The target is an antitoxin SocA-like Panacea domain-containing protein from Lactobacillaceae.

Target sequence: MVKYSYNDVADWFLVEGKGKISPKKLQKLVYYAYAWVLTLLNDSSEELNIRLFDDAKFEAWVHGPVLRDLHAEYASYGFENIEEPKEQPEFVEDIQDILEQVWEVYGNYSADQLESMTHQEKPWRNARKDLSPLDSSSTLIDDRDIFNCYIQRVG

Starting antibody Fv, numbered sequentially along each chain: VH: QVQLQQSGAELVRPGTSVKVSCKASGYSSNLLVLQWIKQRPGQGLEWIGVIDLKKNIIDYNANFKGKATLTADKSSSIVYMQLSSLTSDDSAVYFCARLMEVMGRLSVYWGQGTTLTVSS VL: DVVMTQTPLSLPVSLGDQASISCSSSQSVLDSNGDILLHWYLQKPGQSPKLLIYKVSNRYSGVPDRFSGSGSGTYFTLKISRVEAEDLGVYFCSQNLQKRSTFGGGTKLEIK

The two are predicted to dock like this:
């Protein structure tokens, strides 16, 4: 199976967003792409053999799921849009289709709306149980929780 | 893109049976929800039934119980529809259609259709 | 099963006209999630149907904004603000509550 980096996914959204993606919004789009690939391409939460990338793991930060290294790469933009030229990476047909659906569903939400959506979902909430709302945390979000949450949304 | 490929046209005699296939590509076969629709020449769309591999459910239009039988091969992502005791009324184009809903967004992917002609 | 009744059966138009097609259901098509499972398709001769509008008012990807859907309860409407030649064909409303689909009888949109 061809393996991708989290940076390939991030670059894809940066090109698709045409310079209108903030670091927070980028994190949420990459999270949703990861979540939907995990959900649509695996048969059960007990055999999660297919992942969009495996070179980074989502942590349950105050403002939703975050890839630590991706945050560090774009932290200098703060809340501003990332305006770096990128070449759009190529993905195999099934993954390309999922990325396009993620963009169509989530791409028009604001960063704050996407954050609020992740806060309402079990993967982030389970990783933050027993924490106060403003406690910092690097707890990893469980892929099985992601699959079990998102599989309920496939009709 | 998700694609549905149907088997080719059939010319058969009355009283026989025929088996039409629909192969799905893309996504887990455990998520395959596939319906069959009949359309006679110049006529509307008539739902035959659905096979839902996510829930392991097969459901039929009452008008097609005993006429149509839906089966699947999960490993190859192929769904079959068998039509029995064929008559001229069974002459039609038969479509398979895959339903998928992601975050409230409905997608419907249609096969190209299989023409069945029942003639003596 | 839910019966879908569609009017008119034929709708002759001139290019650029507004067109309106009505669909009623014999019972509610509201699912347990609060979604109204009423959809619109266009079928051109020799082709498979294509989804235009799903869940009453949502335009499917690539569908021009001259198409709009509305309705509530058991009465629904598809409107085309300015008919173009590519819009000609047979329109079907459909519901799929509990994954049991039924279709309206169709409306043929054709040139006067």
């Amino acid at each position: 199976m061809v393996k991708y980096s989290y940076n390939d996914v991030a670059d894809w959204f940066l090109v698709e967003g045409k310079g209108k993606i903030s670091p927070k919004k980028l994190q949420k789009l990459v999270y949703y792409a990861y979540a939907w690939v995990l959900t649509l391409l695996n048969d059960s939460s007990e055999e999660l053999n297919i992942r969009l990338f495996d070179d980074a793991k989502f942590e349950a930060w105050v403002h939703g799921p975050v890839l630590r290294d991706l945050h560090a790469e774009y932290a200098s933009y703060g809340f501003e849009n990332i305006e770096e030229p990128k070449e759009q990476p190529e993905f195999v047909e099934d993954i390309q289709d999922i990325l396009e659906q993620v963009w169509e569903v989530y791409g028009n939400y604001s960063a704050d709306q996407l954050e609020s959506m992740t806060h309402q979902e079990k993967p982030w909430r389970n990783a933050r149980k027993d924490l106060s709302p403003l406690d910092s945390s690097s707890t990893l979000i469980d892929d099985r929780d992601i699959f079990n949450c998102y599989i309920q949304r496939v009709g | 893109q998700v694609q549905l490929q149907q088997s080719g046209a059939e010319l058969v005699r009355p009283g026989t049976s025929v088996k039409v296939s629909c192969k799905a590509s893309g996504y887990s076969s455990n998520l395959l929800v596939l319906q069959w629709i009949k359309q006679r020449p110049g006529q509307g769309l008539e739902w035959i039934g659905v096979i839902d591999l996510k829930k392991n459910i097969i459901d039929y239009n009452a008008n097609f119980k005993g006429k149509a039988t839906l089966t699947a091969d999960k490993s190859s992502s192929i769904v079959y529809m068998q039509l029995s005791s064929l008559t001229s009324d069974d002459s039609a184009v038969y479509f398979c259609a895959r339903l998928m809903e992601v975050m409230g967004r409905l997608s419907v992917y249609w096969g190209q259709g299989t023409t069945l002609t029942v003639s003596s | 099963d839910v019966v879908m009744t569609q009017t008119p059966l034929s709708l002759p138009v001139s290019l650029g006209d507004q067109a309106s097609i009505s669909c009623s259901s014999s019972q509610s098509v509201l699912d347990s999630n609060g979604d109204i499972l009423l959809h619109w398709y266009l079928q051109k001769p020799g082709q498979s149907p294509k989804l235009l509008i799903y869940k009453v008012s949502n335009r499917y990807s690539g569908v021009p904004d001259r198409f709009s859907g509305s309705g509530s309860g058991t009465y629904f409407t598809l409107k085309i603000s300015r008919v173009e030649a590519e819009d000609l064909g047979v329109y079907f409303c459909s519901q799929n509550l509990q994954k049991r689909s039924t279709f309206g009888g169709g409306t043929k949109l054709e040139i006067k």

All structures and binding outcomes here are computed predictions, not measurements.

The first mutant combines heavy-chain Y to T at position 27 with E to Q at position 101, and it likely disfavors complex formation relative to the starting design. Heavy-chain Y27, in CDR-H1, rests against target L40 and I98 and hydrogen bonds to target D97 and Q101. The much shorter threonine makes no lasting contact. In CDR-H3, the new glutamine keeps the backbone hydrogen bond to target G155 but loses the packing that glutamate has there. The binder also shifts, and heavy-chain S28, K54 and V102 lose contacts. Removing the tyrosine is a plausible cause, though the two mutations can't be separated. The starting design remains the baseline.

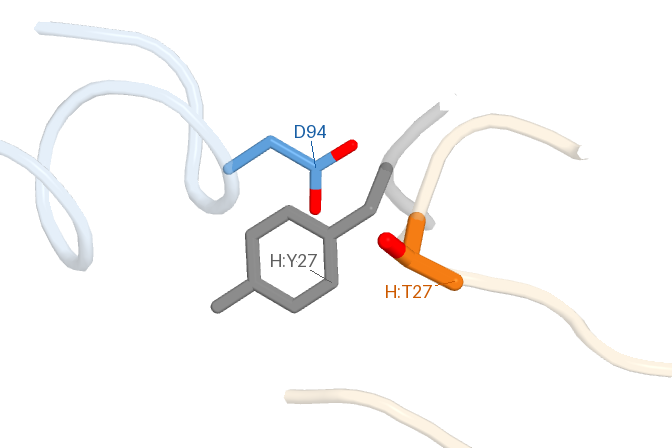
Heavy-chain Y to T at position 27 near target D94, with the old binder laid onto the new pose (old side chain gray, new one orange, target residues blue). Here and below, any dashes link polar atoms that lie close in one sampled model; the text counts only contacts that most of the models share.

Let's talk about heavy-chain E to A at position 101 together with Y to Q at position 109, both in CDR-H3. The pair is predicted to hurt binding. Alanine keeps the backbone bond to target G155, which needs no particular side chain, but gives up the packing. Heavy-chain Y109 only grazes target D97 and Q101, and glutamine makes no regular contact. Elsewhere, heavy-chain S28 and K54 lose their bonds to the target backbone, and heavy-chain M103 leaves target Y106. These substitutions may affect how the whole binder sits, and neither is kept.

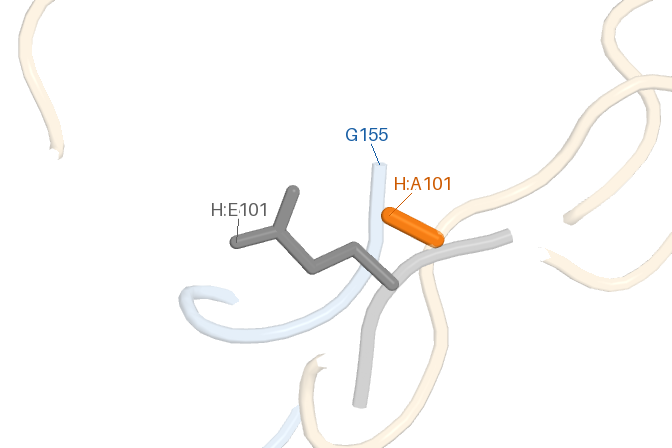
Heavy-chain E to A at position 101, with target G155.

Against the baseline, heavy-chain V to D at position 102 likely loses on binding by a wide margin. This CDR-H3 valine lies against target W36, and with aspartate the binder can't be placed reliably. The probable reason is that a carboxylate pays heavily to shed its water and gets little back from a hydrophobic surface. Valine stays.

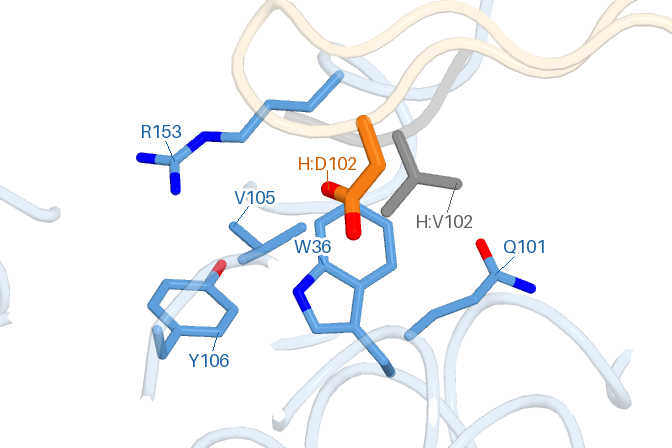
Heavy-chain V to D at position 102, laid onto the earlier design's pose, with target W36, Q101, V105, Y106 and R153.

Heavy-chain Y to F at position 27 likely disfavors complex formation. The mutation removes only the hydroxyl, yet the modelled pose becomes uncertain, so there are no new contacts to trust. Tyrosine offers both a ring for target L40 and I98 and hydrogen bonding for target D97 and Q101. Since phenylalanine lacks the hydroxyl and threonine lacks the ring and the reach, the site seems to want both features. The baseline is unchanged.

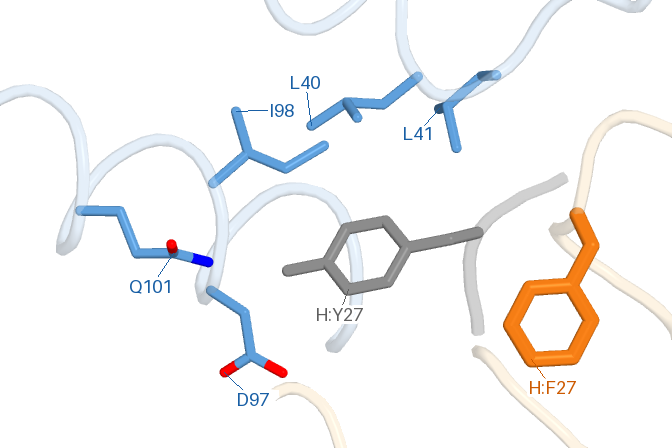
Heavy-chain Y to F at position 27, with target L40, L41, D97, I98 and Q101.

Now take heavy-chain N to H at position 30, in CDR-H1. It is expected to help binding. Asparagine touches target D43, a loop residue, and hydrogen bonds to its backbone. Histidine keeps the touch and drops the bond, so the contacts don't explain the gain. This mutant becomes the baseline.

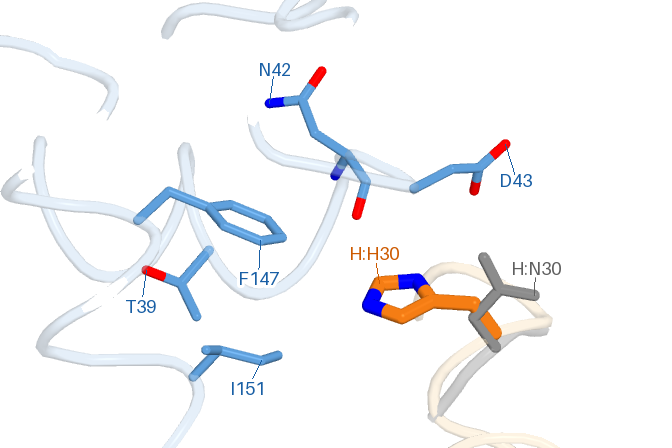
Heavy-chain N to H at position 30, with target T39, N42, D43, F147 and I151.

Against that baseline, heavy-chain L to I at position 99 plus R to F at position 105 likely loses on binding. Heavy-chain L99 just brushes target G155, and isoleucine has no consistent contact. Further along CDR-H3, R105 forms a salt bridge with target E104 and leans on target V105. Phenylalanine preserves the nonpolar contact but can't pair with the acid. Over in CDR-H1, H30 picks up target L41, while Y27 loses target L40 and S28 loses its bonds to target L40 and D43. The missing salt bridge is a reasonable suspect, although it isn't tested alone. Both mutations are dropped.

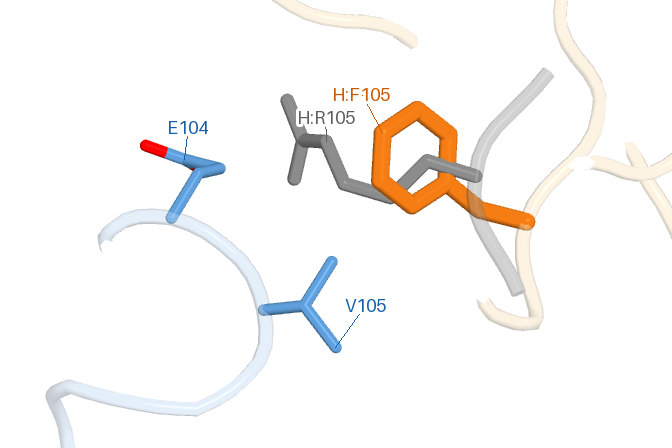
Heavy-chain R to F at position 105, with target E104 and V105.

Heavy-chain S to A at position 28, paired with H to S at position 30, likely favors complex formation. Alanine gives up serine's hydrogen bond to target D43, keeps the backbone bond to target L40, and extends its packing from target L41 to N42 and D43. Meanwhile, where histidine merely touches target D43, the new S30 hydrogen bonds to both its side chain and its backbone. Heavy-chain Y27 loses contact with target I98, apparently a tolerable cost. My reading is that the small residues let CDR-H1 settle closely against the target loop, with position 30 taking over the polar role. The pair goes into the baseline.

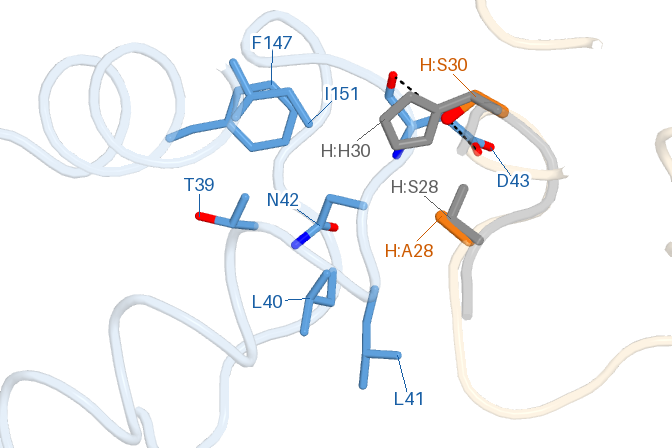
Heavy-chain S to A at position 28 and H to S at position 30, with target T39, L40, L41, N42, D43, F147 and I151.

Let's look at heavy-chain R to H at position 105 along with light-chain K to F at position 99. Together they are predicted to hurt binding badly. In the baseline, the arginine lies along target E104 and V105 and pairs with the glutamate, while the CDR-L3 lysine makes only glancing contact with target G155. The mutant has no dependable pose. Histidine is shorter than arginine and mostly neutral, so, like phenylalanine, it is a poor partner for target E104. The light-chain mutation could contribute too, and neither is carried forward.

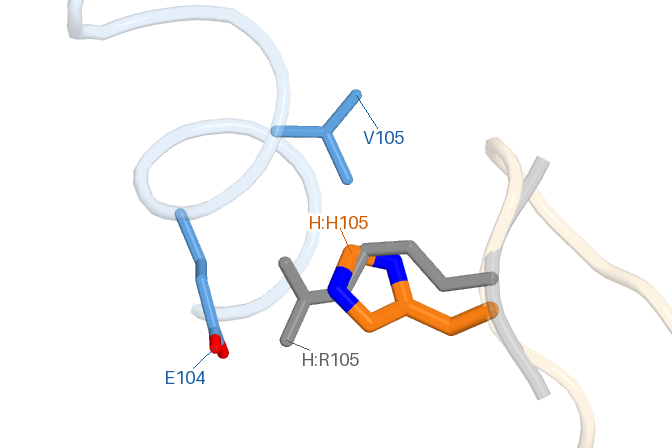
Heavy-chain R to H at position 105, with target E104 and V105.

Against the baseline, light-chain S to T at position 101 likely ties on binding. Neither residue makes sustained contact with the target from this spot in CDR-L3, so the extra methyl presumably has nothing to act on. Serine stays.

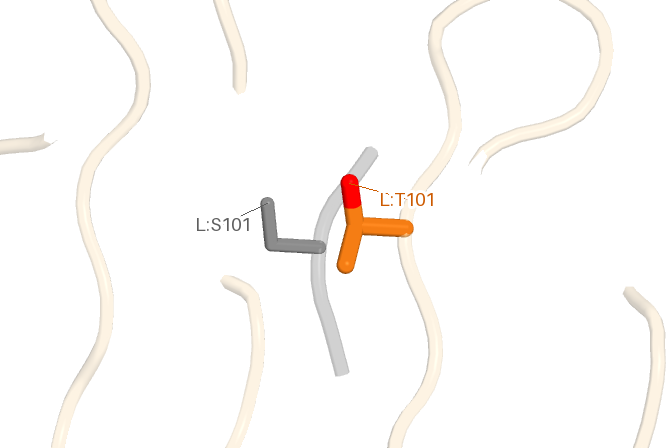
Light-chain S to T at position 101, with no target residue close enough to draw.

Heavy-chain M to F at position 103, combined with Y to R at position 109, likely disfavors complex formation. The methionine nestles among target W36, Q101, V102 and V105. Phenylalanine keeps W36 and V105, trades the others for Y106 and R153, and adds a backbone bond to R153. Arginine turns a marginal contact with target D97 into a salt bridge. Heavy-chain Y27 and R105 also gain packing, while heavy-chain E101 loses its packing with target G155. That all looks promising, and the contacts don't readily account for the loss. Perhaps a rigid ring fits this patch less comfortably than a flexible methionine. The baseline stands.

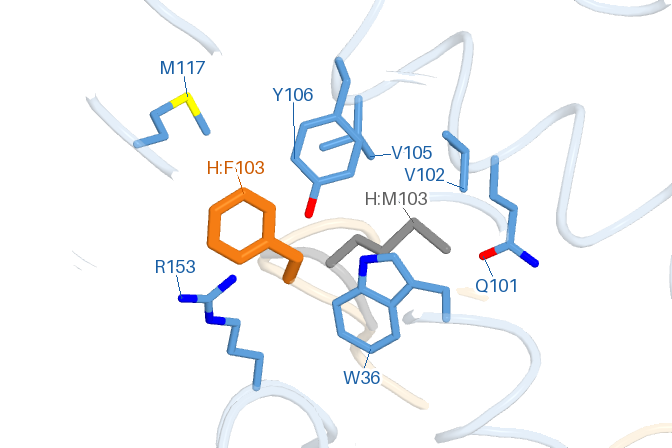
Heavy-chain M to F at position 103, with target W36, Q101, V102, V105, Y106, M117 and R153.

Consider heavy-chain A to S at position 28 with E to F at position 101. This mutant is expected to hurt binding. Serine regains its hydrogen bond to target D43 but loses alanine's snug fit along target L41 to D43, and heavy-chain S30 loses its packing and backbone-mediated bonds with D43. Phenylalanine, like glutamine and alanine before it, holds the backbone bond to target G155 without the packing. Heavy-chain Y27 gains target I98 and heavy-chain R105 gains target Q101, but that doesn't seem to compensate. Either mutation could be responsible, and both are discarded.

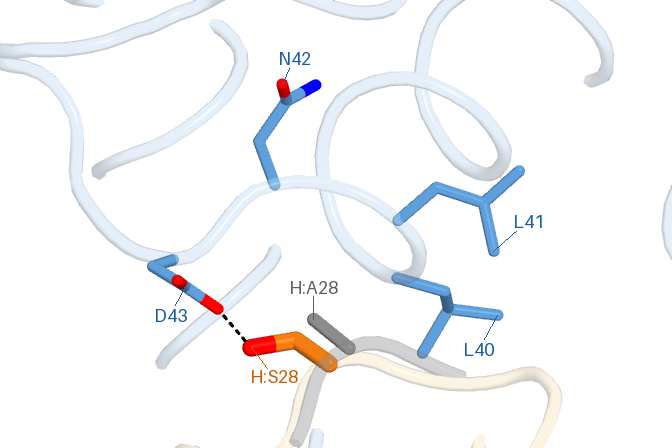
Heavy-chain A to S at position 28, with target L40, L41, N42 and D43.

Against the baseline, heavy-chain L to I at position 31 plus Y to R at position 109 likely wins on binding. Isoleucine sits against target L40 and V154, just as leucine does in this CDR-H1 position. Arginine again forms a salt bridge with target D97, which tyrosine hardly reaches. In the framework, contact with target E93 passes from heavy-chain Q1 to V2. The salt bridge is the most visible gain, and its appearance here suggests that F103 is the trouble in the earlier R109 mutant. Still, isoleucine's shape may matter too. Both mutations join the baseline.

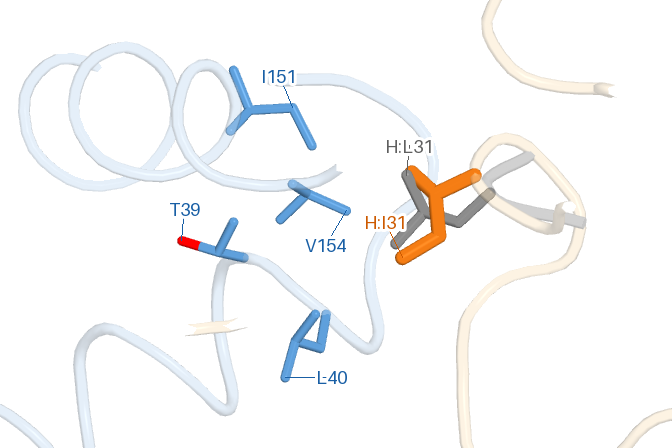
Heavy-chain L to I at position 31, with target T39, L40, I151 and V154.

Heavy-chain R back to Y at position 109, together with light-chain K to L at position 99, likely disfavors complex formation. The salt bridge to target D97 disappears, as does the lysine's faint contact with target G155, and neither replacement engages the target. Heavy-chain V2 loses target E93 and I31 loses target L40, while heavy-chain Q1 gains a bond to target D94 and heavy-chain V102 touches target W36. This supports a role for the arginine, though the light-chain mutation keeps it from being a clean test. The baseline holds.

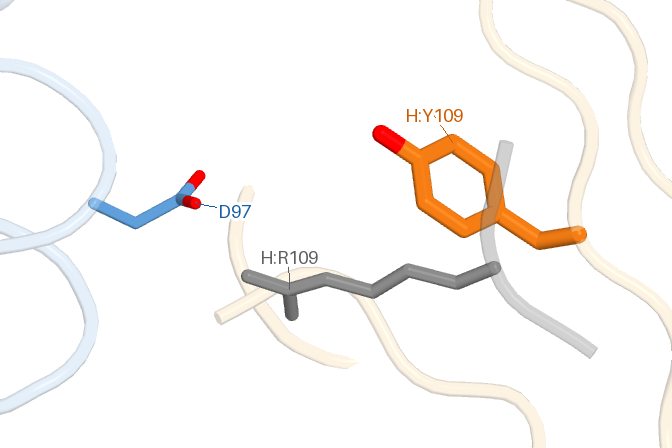
Heavy-chain R to Y at position 109, with target D97.

Let's talk about heavy-chain S to Y at position 30 with M to P at position 103. They are predicted to hurt binding severely. The binder adopts a different pose: position 30 abandons its hydrogen bonds with target D43 and touches target Q101, while position 103 leaves the W36 patch for target V2, Y4 and V92. Tyrosine may be too bulky beside the target loop, and proline both restricts the backbone and lacks methionine's reach. Neither mutation is retained.

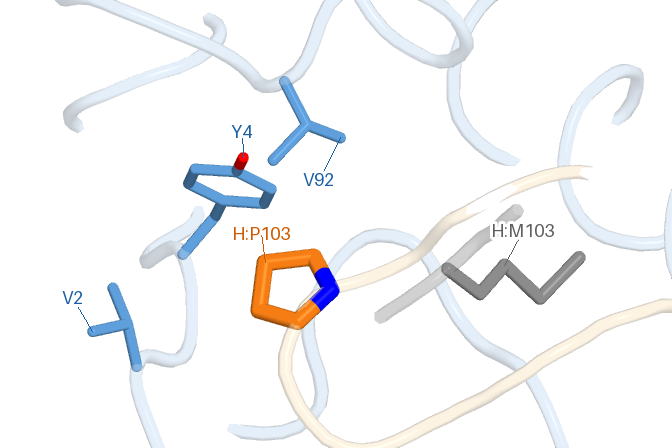
Heavy-chain M to P at position 103, with the old binder laid onto the new pose, near target V2, Y4 and V92.

Against the baseline, heavy-chain K to D at position 55 likely ties on binding. Neither side chain makes persistent target contact from this CDR-H2 position, which may be why the charge reversal is tolerated. Neighboring heavy-chain K54 does lose its bonds to the backbone of target I151 and V154, hinting that those are dispensable. Lysine stays.

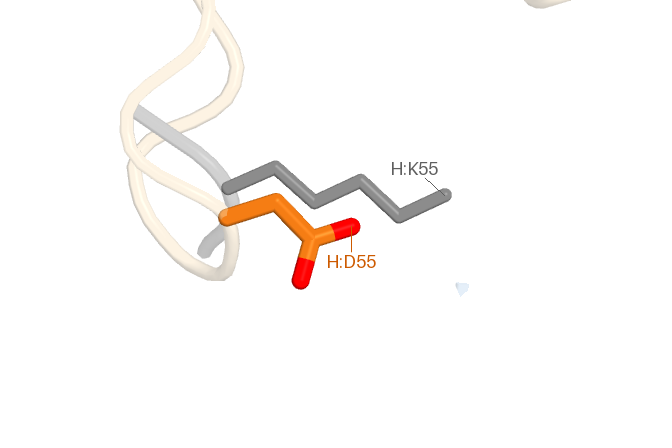
Heavy-chain K to D at position 55, with no target residue close enough to draw.

The best design overall carries four heavy-chain mutations: S to A at position 28, N to S at position 30 (by way of H), L to I at position 31, and Y to R at position 109. It has a confidently modelled interface and is predicted to bind far better than the starting design.

Final design: VH: QVQLQQSGAELVRPGTSVKVSCKASGYASSILVLQWIKQRPGQGLEWIGVIDLKKNIIDYNANFKGKATLTADKSSSIVYMQLSSLTSDDSAVYFCARLMEVMGRLSVRWGQGTTLTVSS VL: DVVMTQTPLSLPVSLGDQASISCSSSQSVLDSNGDILLHWYLQKPGQSPKLLIYKVSNRYSGVPDRFSGSGSGTYFTLKISRVEAEDLGVYFCSQNLQKRSTFGGGTKLEIK

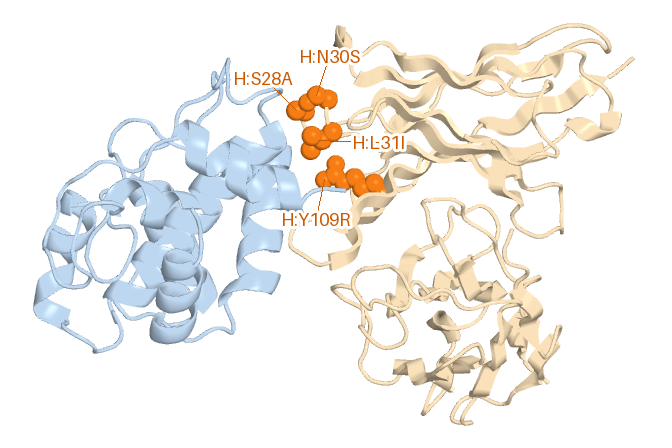
The final complex, with the target pale blue, the binder pale orange, and side chains that differ from the start as orange spheres.

For this target, the predictions favor an interface carried by CDR-H1 and CDR-H3 of the heavy chain. In CDR-H1, they favor tyrosine at 27 for packing with target L40 and hydrogen bonding to target Q101, a small alanine at 28 beside a serine at 30 that bonds to target D43, and an aliphatic residue at 31 against target L40 and V154. In CDR-H3, they favor valine at 102 and methionine at 103 for the hydrophobic surface around target W36, L40 and V105, with arginines at 105 and 109 to meet target E104 and D97. Glutamate at 101 is worth keeping near target G155, though its replacements are never tested alone.

The clearest things to avoid are an acid at heavy-chain 102 and loss of the hydroxyl at heavy-chain 27. On the weaker evidence of paired mutations, the predictions also discourage removing either arginine, putting phenylalanine or proline at heavy-chain 103, or putting tyrosine at heavy-chain 30. The mutations tried away from the contact surface, at heavy-chain 55 and light-chain 101, make little predicted difference.